Client: The target is the bacterial hydrogenase maturation factor HypA: MHEISLAGSVIDLIEAAAAREGFSRVRQVRCEIGELACVEVDALRTAFAAASKESCAAGAELEIITIAGEGVCPQCRVPVPMPSLYELCPLCGERPLEVRCGTEMRVKDLVVE

The starting minibinder is: QKKVRPIAILVYLKSVTIETEDGEDKEWIVLIFEDDDNYYLFMYVNGKLYDSIESDKGLEDALIYAEKKLKKLLKK

Predicted complex (target, then binder):
């Protein structure tokens, strides 16, 4: 749903960086996307290709690094895998997990010319 | 070739769908990214960039700006 706007924002951030750093061509963009960030990766790739066409990132490779979801039970205090935002603790079954990581959305780095 | 690292991290995302008078929905999305010094706001209406700003006055100031823009859209 939001992948079109997210891709557009990434391109705009890259264009701003190009103005500051003085590069004119991007060969690769690496993004970190959390499993819990509610981003459809295939949709993001398609949106990125479309958004990049008139920019310095036209034709750039988009590498998406998925960050696994991890939660902590407030009762058990043990980190466990968290594949979705609505998980109960798999150890006790009684408490919703608190997100420890996996919601990241970051432009990690660029390869530029 | 060289690498540039890192550019920004997403710190705010809000999506609002409004019904227009002609029955067609408008969806707009506000994203705010943060780097070491600044906040970057992007606002989209139906997938097209509507507005953008860069602010060094903190996240709260960027949010006030975004809400003001949203209120203007709602008045139409």
């Amino acid at each position: 749903m939001h992948e079109i706007s997210l891709a557009g924002s990434v391109i705009d951030l890259i264009e701003a960086a190009a103005a500051r750093e003085g590069f004119s061509r991007v060969r690769q963009v690496r993004c970190e996307i959390g499993e819990l960030a509610c981003v459809e990766v295939d949709a993001l790739r398609t949106a990125f290709a479309a958004a990049s066409k008139e920019s310095c990132a036209a034709g750039a490779e988009l590498e998406i690094i998925t960050i696994a979801g991890e939660g902590v039970c407030p009762q058990c205090r043990v980190p466990v895998p968290m594949p979705s935002l609505y998980e109960l603790c798999p150890l006790c079954g009684e408490r919703p997990l608190e997100v420890r990581c996996g919601t990241e959305m970051r432009v990690k780095d660029l390869v530029v010319e | 070739q060289k690498k540039v690292r890192p550019i920004a991290i997403l710190v705010y995302l809000k999506s609002v769908t409004i019904e227009t008078e002609d029955g067609e929905d408008k969806e707009w999305i506000v994203l705010i990214f943060e780097d070491d010094d600044n906040y970057y706001l992007f606002m989209y209406v139906n997938g097209k960039l509507y507005d953008s700003i860069e602010s060094d006055k903190g996240l709260e100031d960027a949010l006030i700006y975004a809400e003001k823009k949203l209120k203007k859209l709602l008045k139409k």

Consultant: All structures and binding changes here are computed predictions, not measurements.

Client: What happens to binding if we go with Tyr44Leu, in the binder's fourth strand?

Consultant: The starting design has no reliable placement on HypA, so Tyr44 has no contacts to name. Predicted binding gets weaker. The variant can't be placed either, leaving the loss unexplained. The start remains the parent, the best design so far and the one each edit is made on.

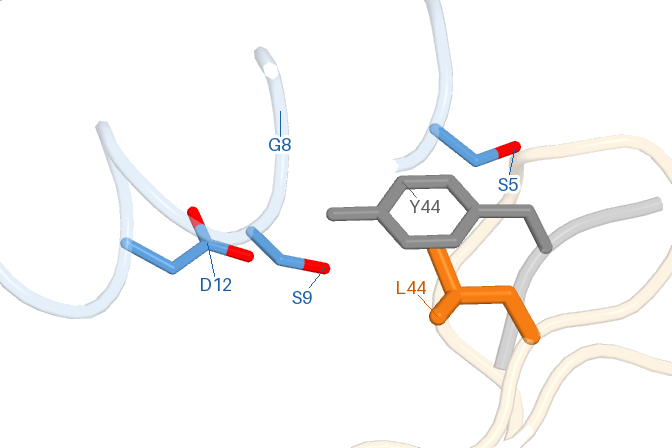
Tyr44Leu, with the old side chain gray, the new one orange, and target Ser5, Gly8, Ser9 and Asp12 blue. Here and below, any dashes link polar atoms that lie close in one sampled model; the text counts only contacts that most of the models share.

Client: Is binding better after Leu10Phe, in the second strand, or not?

Consultant: Not better; it's predicted to be worse. Neither version docks convincingly, so I can't say what the bulkier ring meets.

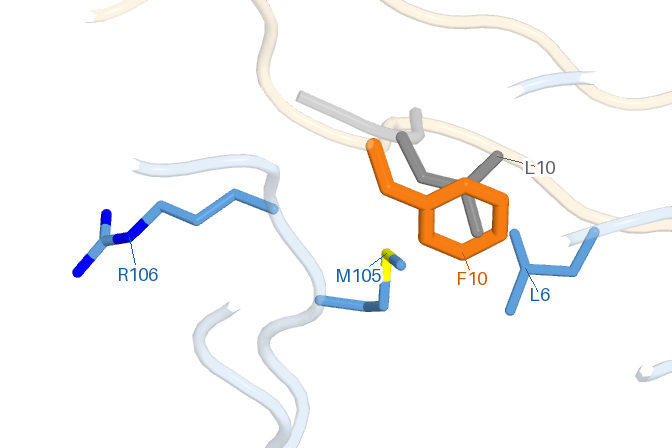
Leu10Phe, with target Leu6, Met105 and Arg106.

Client: Do Ile29Leu and Phe42Leu together, in the third and fourth strands, tend to improve or spoil binding?

Consultant: They tend to spoil it in the prediction. One moves a side-chain branch and the other removes an aromatic ring, but there is no trustworthy complex, and neither can be blamed alone.

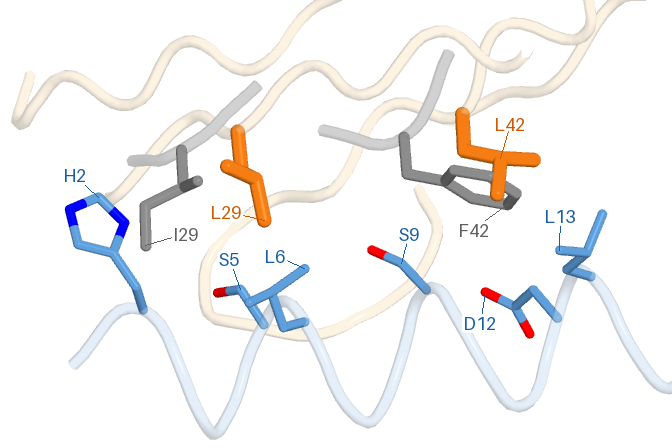
Ile29Leu and Phe42Leu, with target His2, Ser5, Ser9 and Leu13.

Client: Does Gln1Glu, at the binder's N-terminus, leave binding unchanged?

Consultant: Yes, about unchanged as modelled. The added negative charge doesn't settle the binder on HypA, and the edit is left out.

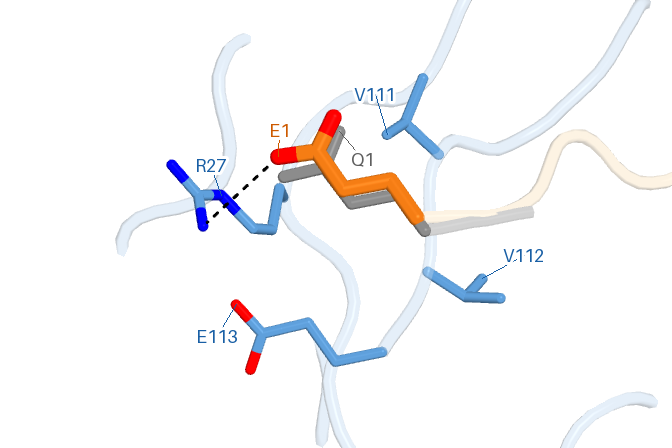
Gln1Glu, with target Arg27, Val111 and Glu113.

Client: What would you expect Ile9Met with Leu10Phe, neighbours in the second strand, to do to binding?

Consultant: Probably weaken it, with placement still uncertain. Leu10Phe is unfavorable alone, so this says little about methionine.

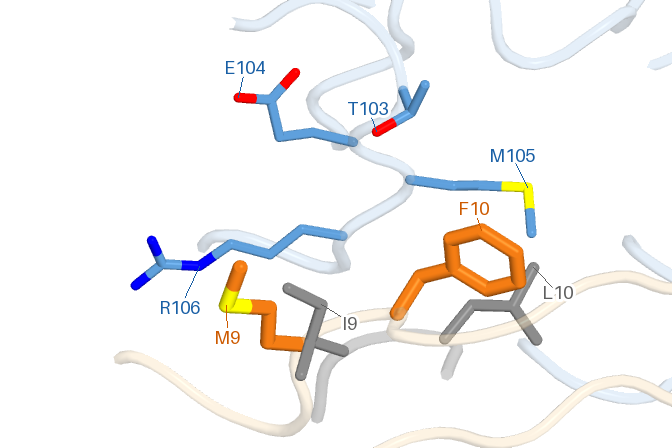
Ile9Met and Leu10Phe, with target Glu104, Met105 and Arg106.

Client: What happens if we go with Tyr44Ser?

Consultant: Nothing really; predicted binding is roughly unchanged, and tyrosine stays. Serine drops the ring but has a hydroxyl, which leucine lacks. A polar group may matter here, though there are no dependable contacts to show it.

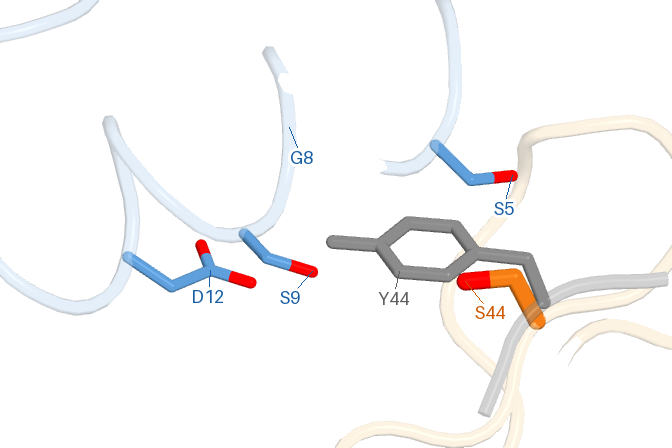
Tyr44Ser, with target Ser5, Gly8 and Ser9.

Client: Is binding better after Phe42Trp, or not?

Consultant: No, it's computed to be worse. The larger ring brings no well-defined complex, so the cause is unclear.

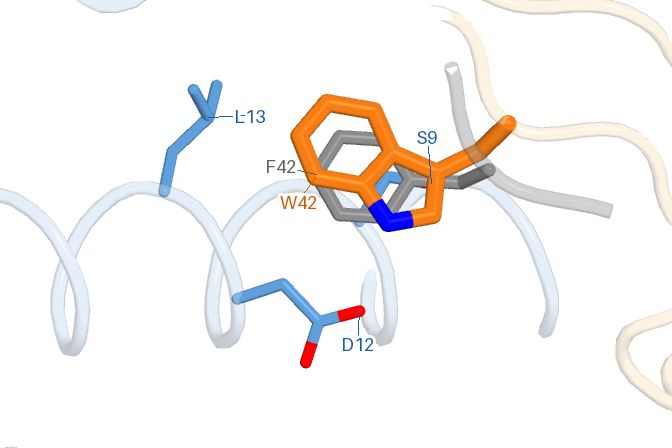
Phe42Trp, with target Ser9, Asp12 and Leu13.

Client: Does Val4Met, in the first strand, combined with Tyr44Val tend to improve or spoil binding?

Consultant: It's predicted to spoil it, again without a reliable docking. Losing the hydroxyl at 44 would fit the earlier trials, but Val4Met could also be responsible.

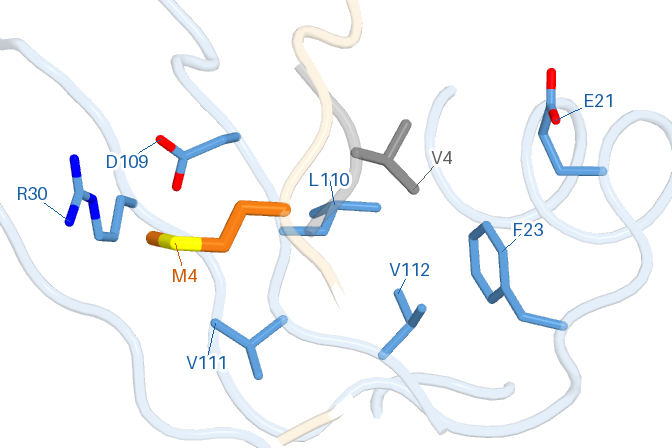
Val4Met, with target Phe23, Leu110 and Val112.

Client: Does Ile7Phe, in the second strand, leave binding unchanged?

Consultant: No, predicted binding goes up, and the binder now takes a definite position. Phe7 rests against target Leu13 and Ile14 on a helix, and Val107 and Leu110 on a strand. The ring probably fills the hydrophobic space between helix and strand better than isoleucine. This becomes the parent.

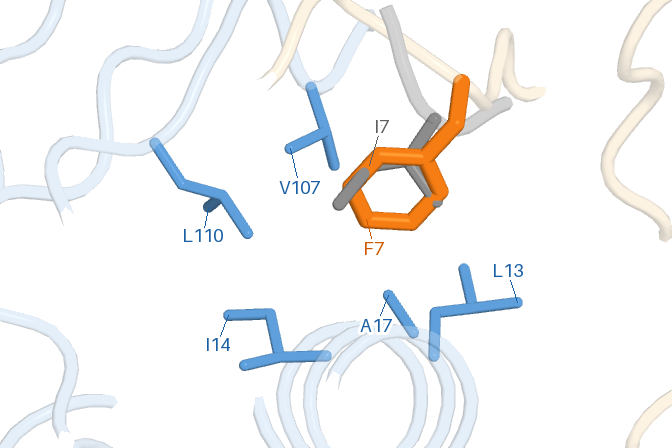
Ile7Phe, with target Leu13, Ile14, Val107 and Leu110.

Client: In this parent, Tyr44 lies against target Ser5 and hydrogen-bonds to Ser9, including its backbone. What would you expect Tyr44Phe to do to binding?

Consultant: Probably weaken it. The modelled placement becomes uncertain again. Only the hydroxyl is removed, which suggests that bonding to target Ser9 helps hold the binder in position.

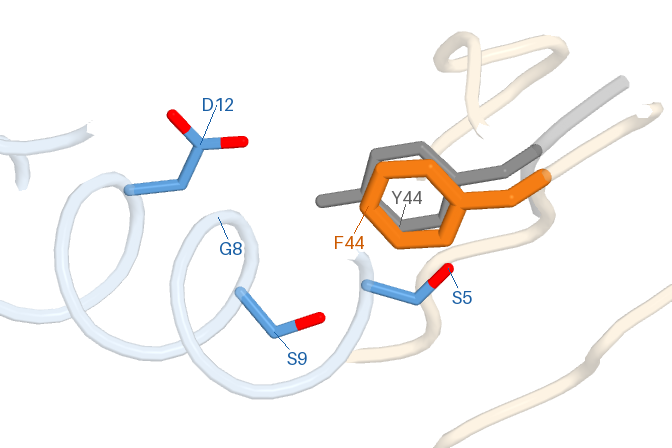
Tyr44Phe, with target Ser5, Gly8 and Ser9.

Client: Phe42 sits against target Ser9, Asp12 and Leu13. What happens if we go with Phe42Trp on this parent?

Consultant: Predicted binding gets much weaker, and the defined complex is lost. Tryptophan is unfavorable here in both backgrounds, perhaps because it is too bulky to lie against this part of the helix.

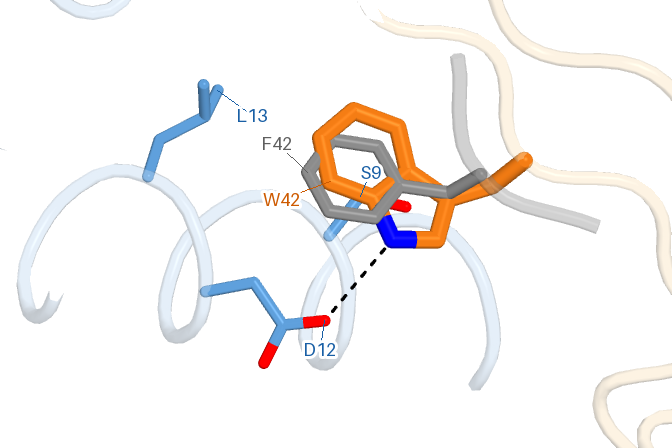
Phe42Trp, with target Ser9, Asp12 and Leu13.

Client: Back at Tyr44, which touches target Ser5 and bonds to Ser9, is binding better after Tyr44Trp, or not?

Consultant: Better, yes, as predicted. Trp44 covers target Ser5 and Gly8 and still hydrogen-bonds to Ser9, while binder Leu13 gains contact with target His2. Glycine has no side chain, which likely leaves room for a broad ring, and the indole NH can donate a hydrogen bond. Tyrosine and serine can donate too, whereas leucine, valine and phenylalanine cannot. Trp44 is carried forward.

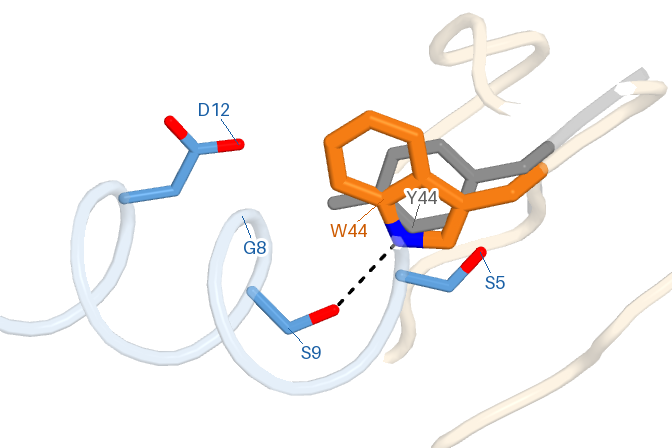
Tyr44Trp, with target Ser5, Gly8 and Ser9.

Client: In the first strand, Lys3 touches target Asp109 but sits near the like charge of Arg30, and binder Arg5 grazes target Lys108 and Asp109. Do Lys3Gln and Arg5Lys together tend to improve or spoil binding?

Consultant: They seem to do neither in the prediction. Gln3 touches and hydrogen-bonds to target Asp109, and Lys5 is as peripheral as the arginine. Removing the charge at 3 may ease repulsion from target Arg30 while giving up attraction to Asp109. Neither edit is kept.

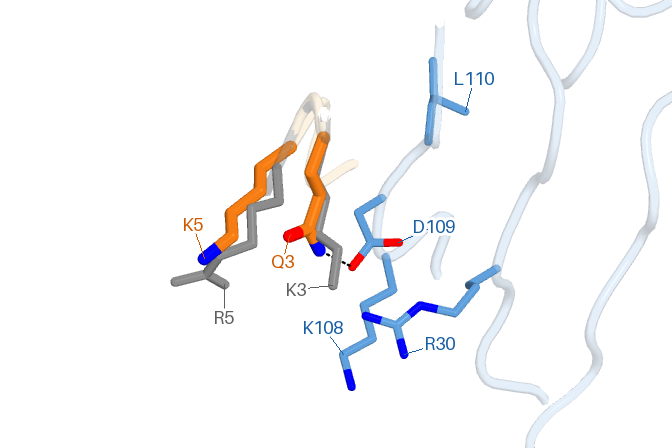
Lys3Gln and Arg5Lys, with target Arg30, Lys108 and Asp109.

Client: In the current parent's model, Phe7 only brushes target Val107 and Lys108. Does Phe7Tyr leave binding unchanged?

Consultant: No, predicted binding goes down sharply, and the binder has no clear placement. Those light contacts don't explain so large a loss. If the ring belongs in the hydrophobic space seen earlier, though, tyrosine would bury a hydroxyl with no good partner.

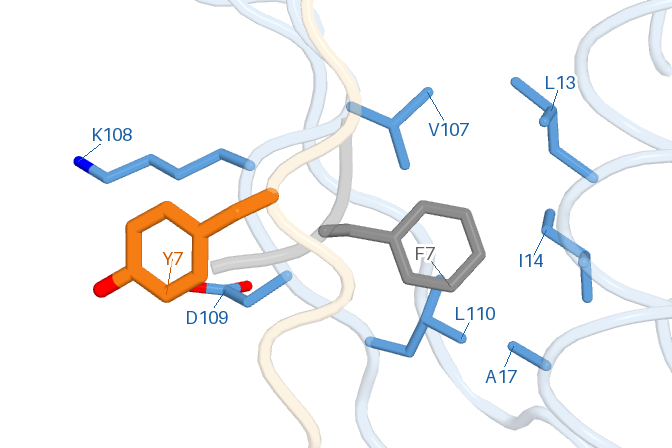
Phe7Tyr, with target Leu13, Ile14, Val107 and Lys108.

Client: Lys3 is still by target Asp109 and Arg30, and second-strand Ala8 bonds backbone to backbone with target Val107. What would you expect from Lys3Asn with Ala8Leu?

Consultant: Probably weaker binding. Asn3 only skims target Asp109 and Leu110. Leu8 keeps the backbone bond and adds packing against target Leu13 and Val107, so extra contact is no guarantee of improvement. Asparagine may be too short, or leucine may crowd the interface; this trial can't separate them.

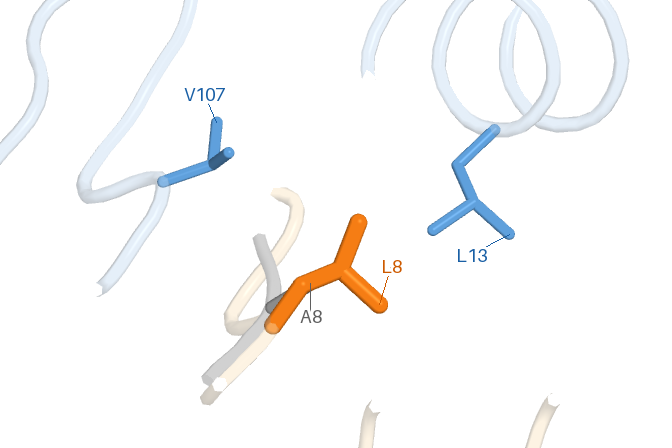
Ala8Leu, with target Leu13 and Val107.

Client: Ile9 leans on target Arg106. What happens to binding if we go with Ile9Thr?

Consultant: It's predicted to improve. Thr9 hydrogen-bonds to that arginine. Threonine keeps the branched shape that suits a strand, and its hydroxyl is plausibly a better neighbour for a charged side chain. This is the new parent.

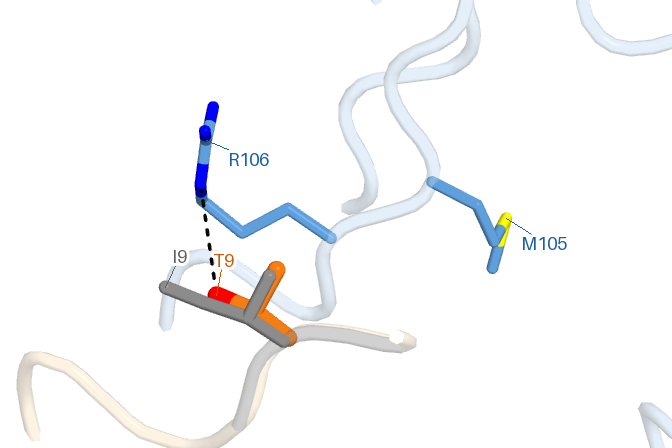
Ile9Thr, with target Met105 and Arg106.

Client: Pro6, in the loop between the first two strands, hardly reaches target Lys108, and the binder's second-strand Leu13 touches target His2. Is binding better after Pro6Asn with Leu13Gln, or not?

Consultant: Far better, by the prediction. Asn6 forms a backbone hydrogen bond with target Lys108, and Phe7 gains one with target Val107. Val4 now packs against target Leu110, and Trp44 against target Ser9. Meanwhile Gln13 only grazes target His2, Thr9 loses its bond to target Arg106, and Leu31 loses contact with target Leu6.

Proline lacks a backbone NH and restricts the chain, so replacing it may let the binder pair more fully with HypA's strand. Neither edit is tried alone, so the credit is uncertain. Both join the parent.

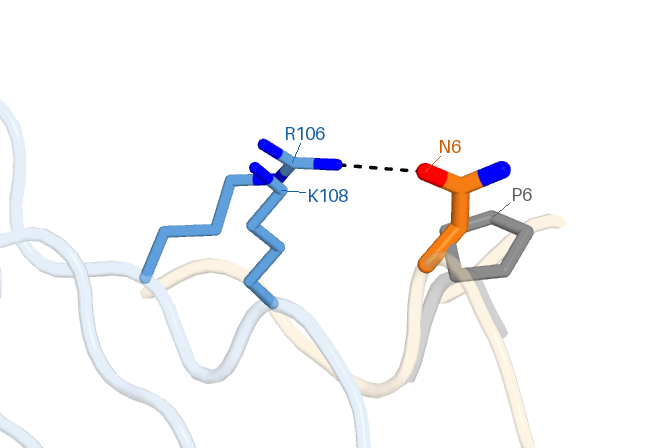
Pro6Asn, with target Arg106 and Lys108.

Client: Gln1 touches target Val111. Phe7 now nestles among target Leu13, Ile14, Ala17, Val107 and Leu110, with backbone bonds to Val107 and Lys108. Do Gln1Met and Phe7Tyr together tend to improve or spoil binding?

Consultant: They're predicted to spoil it badly. Met1 reaches target Arg27 and Glu113 as well as Val111, but Tyr7 makes only glancing contact with target Val107 and Lys108. Val4 comes away from target Leu110, and Phe33 from target Leu6 and Val10. New hydrogen bonds from Thr9 to target Arg106 and from Tyr40 to target Arg20 don't compensate. Since Phe7Tyr alone is very damaging in an earlier parent, the likely cause is a hydroxyl that the hydrophobic pocket can't accommodate.

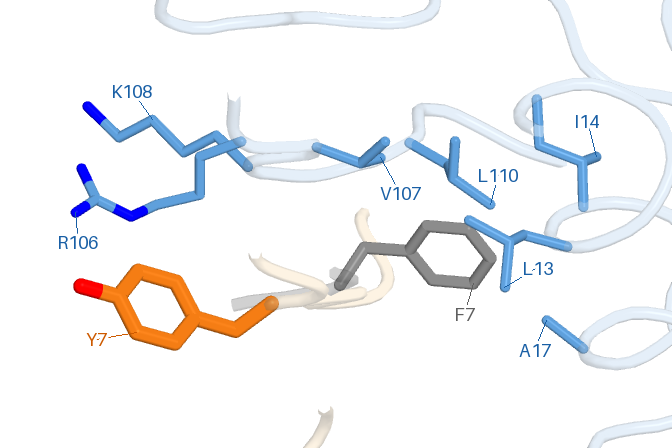
Phe7Tyr, with target Leu13, Ile14, Ala17, Val107 and Leu110.

Client: Which design comes out best overall?

Consultant: The one carrying Pro6Asn, Ile7Phe, Ile9Thr, Leu13Gln and Tyr44Trp. Its predicted binding is far better than the start's, and its interface is modelled with confidence. Its sequence is: QKKVRNFATLVYQKSVTIETEDGEDKEWIVLIFEDDDNYYLFMWVNGKLYDSIESDKGLEDALIYAEKKLKKLLKK

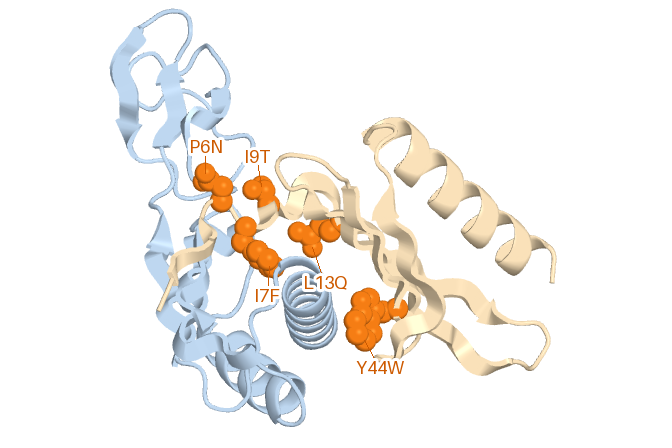
The whole final complex, with the target pale blue, the binder pale orange, and side chains that differ from the start as orange spheres.

Client: What does HypA want from a binder?

Consultant: The predictions favor a binder that pairs with HypA's C-terminal strand and covers its N-terminal helix. Binder Lys2, Val4, Asn6, Phe7, Ala8 and Leu10 make backbone hydrogen bonds along the target from Met105 to Val112. Phenylalanine at 7 anchors this stretch in the hydrophobic pocket between strand and helix.

Against the helix, they favor a largely aromatic face of binder Phe33, Tyr40, Phe42 and Trp44, with Ile29 and Leu31 alongside. Position 44 does best with a broad ring that can also hydrogen-bond to target Ser9. Beside target Arg106, threonine at 9 is preferred to isoleucine, although its hydrogen bond doesn't persist in the final model. Asn6 and Gln13 are favored as a pair.

They argue against tyrosine at 7, tryptophan at 42 and side chains at 44 that can't hydrogen-bond. More tentatively, they disfavor phenylalanine at 10 and a proline within the pairing stretch.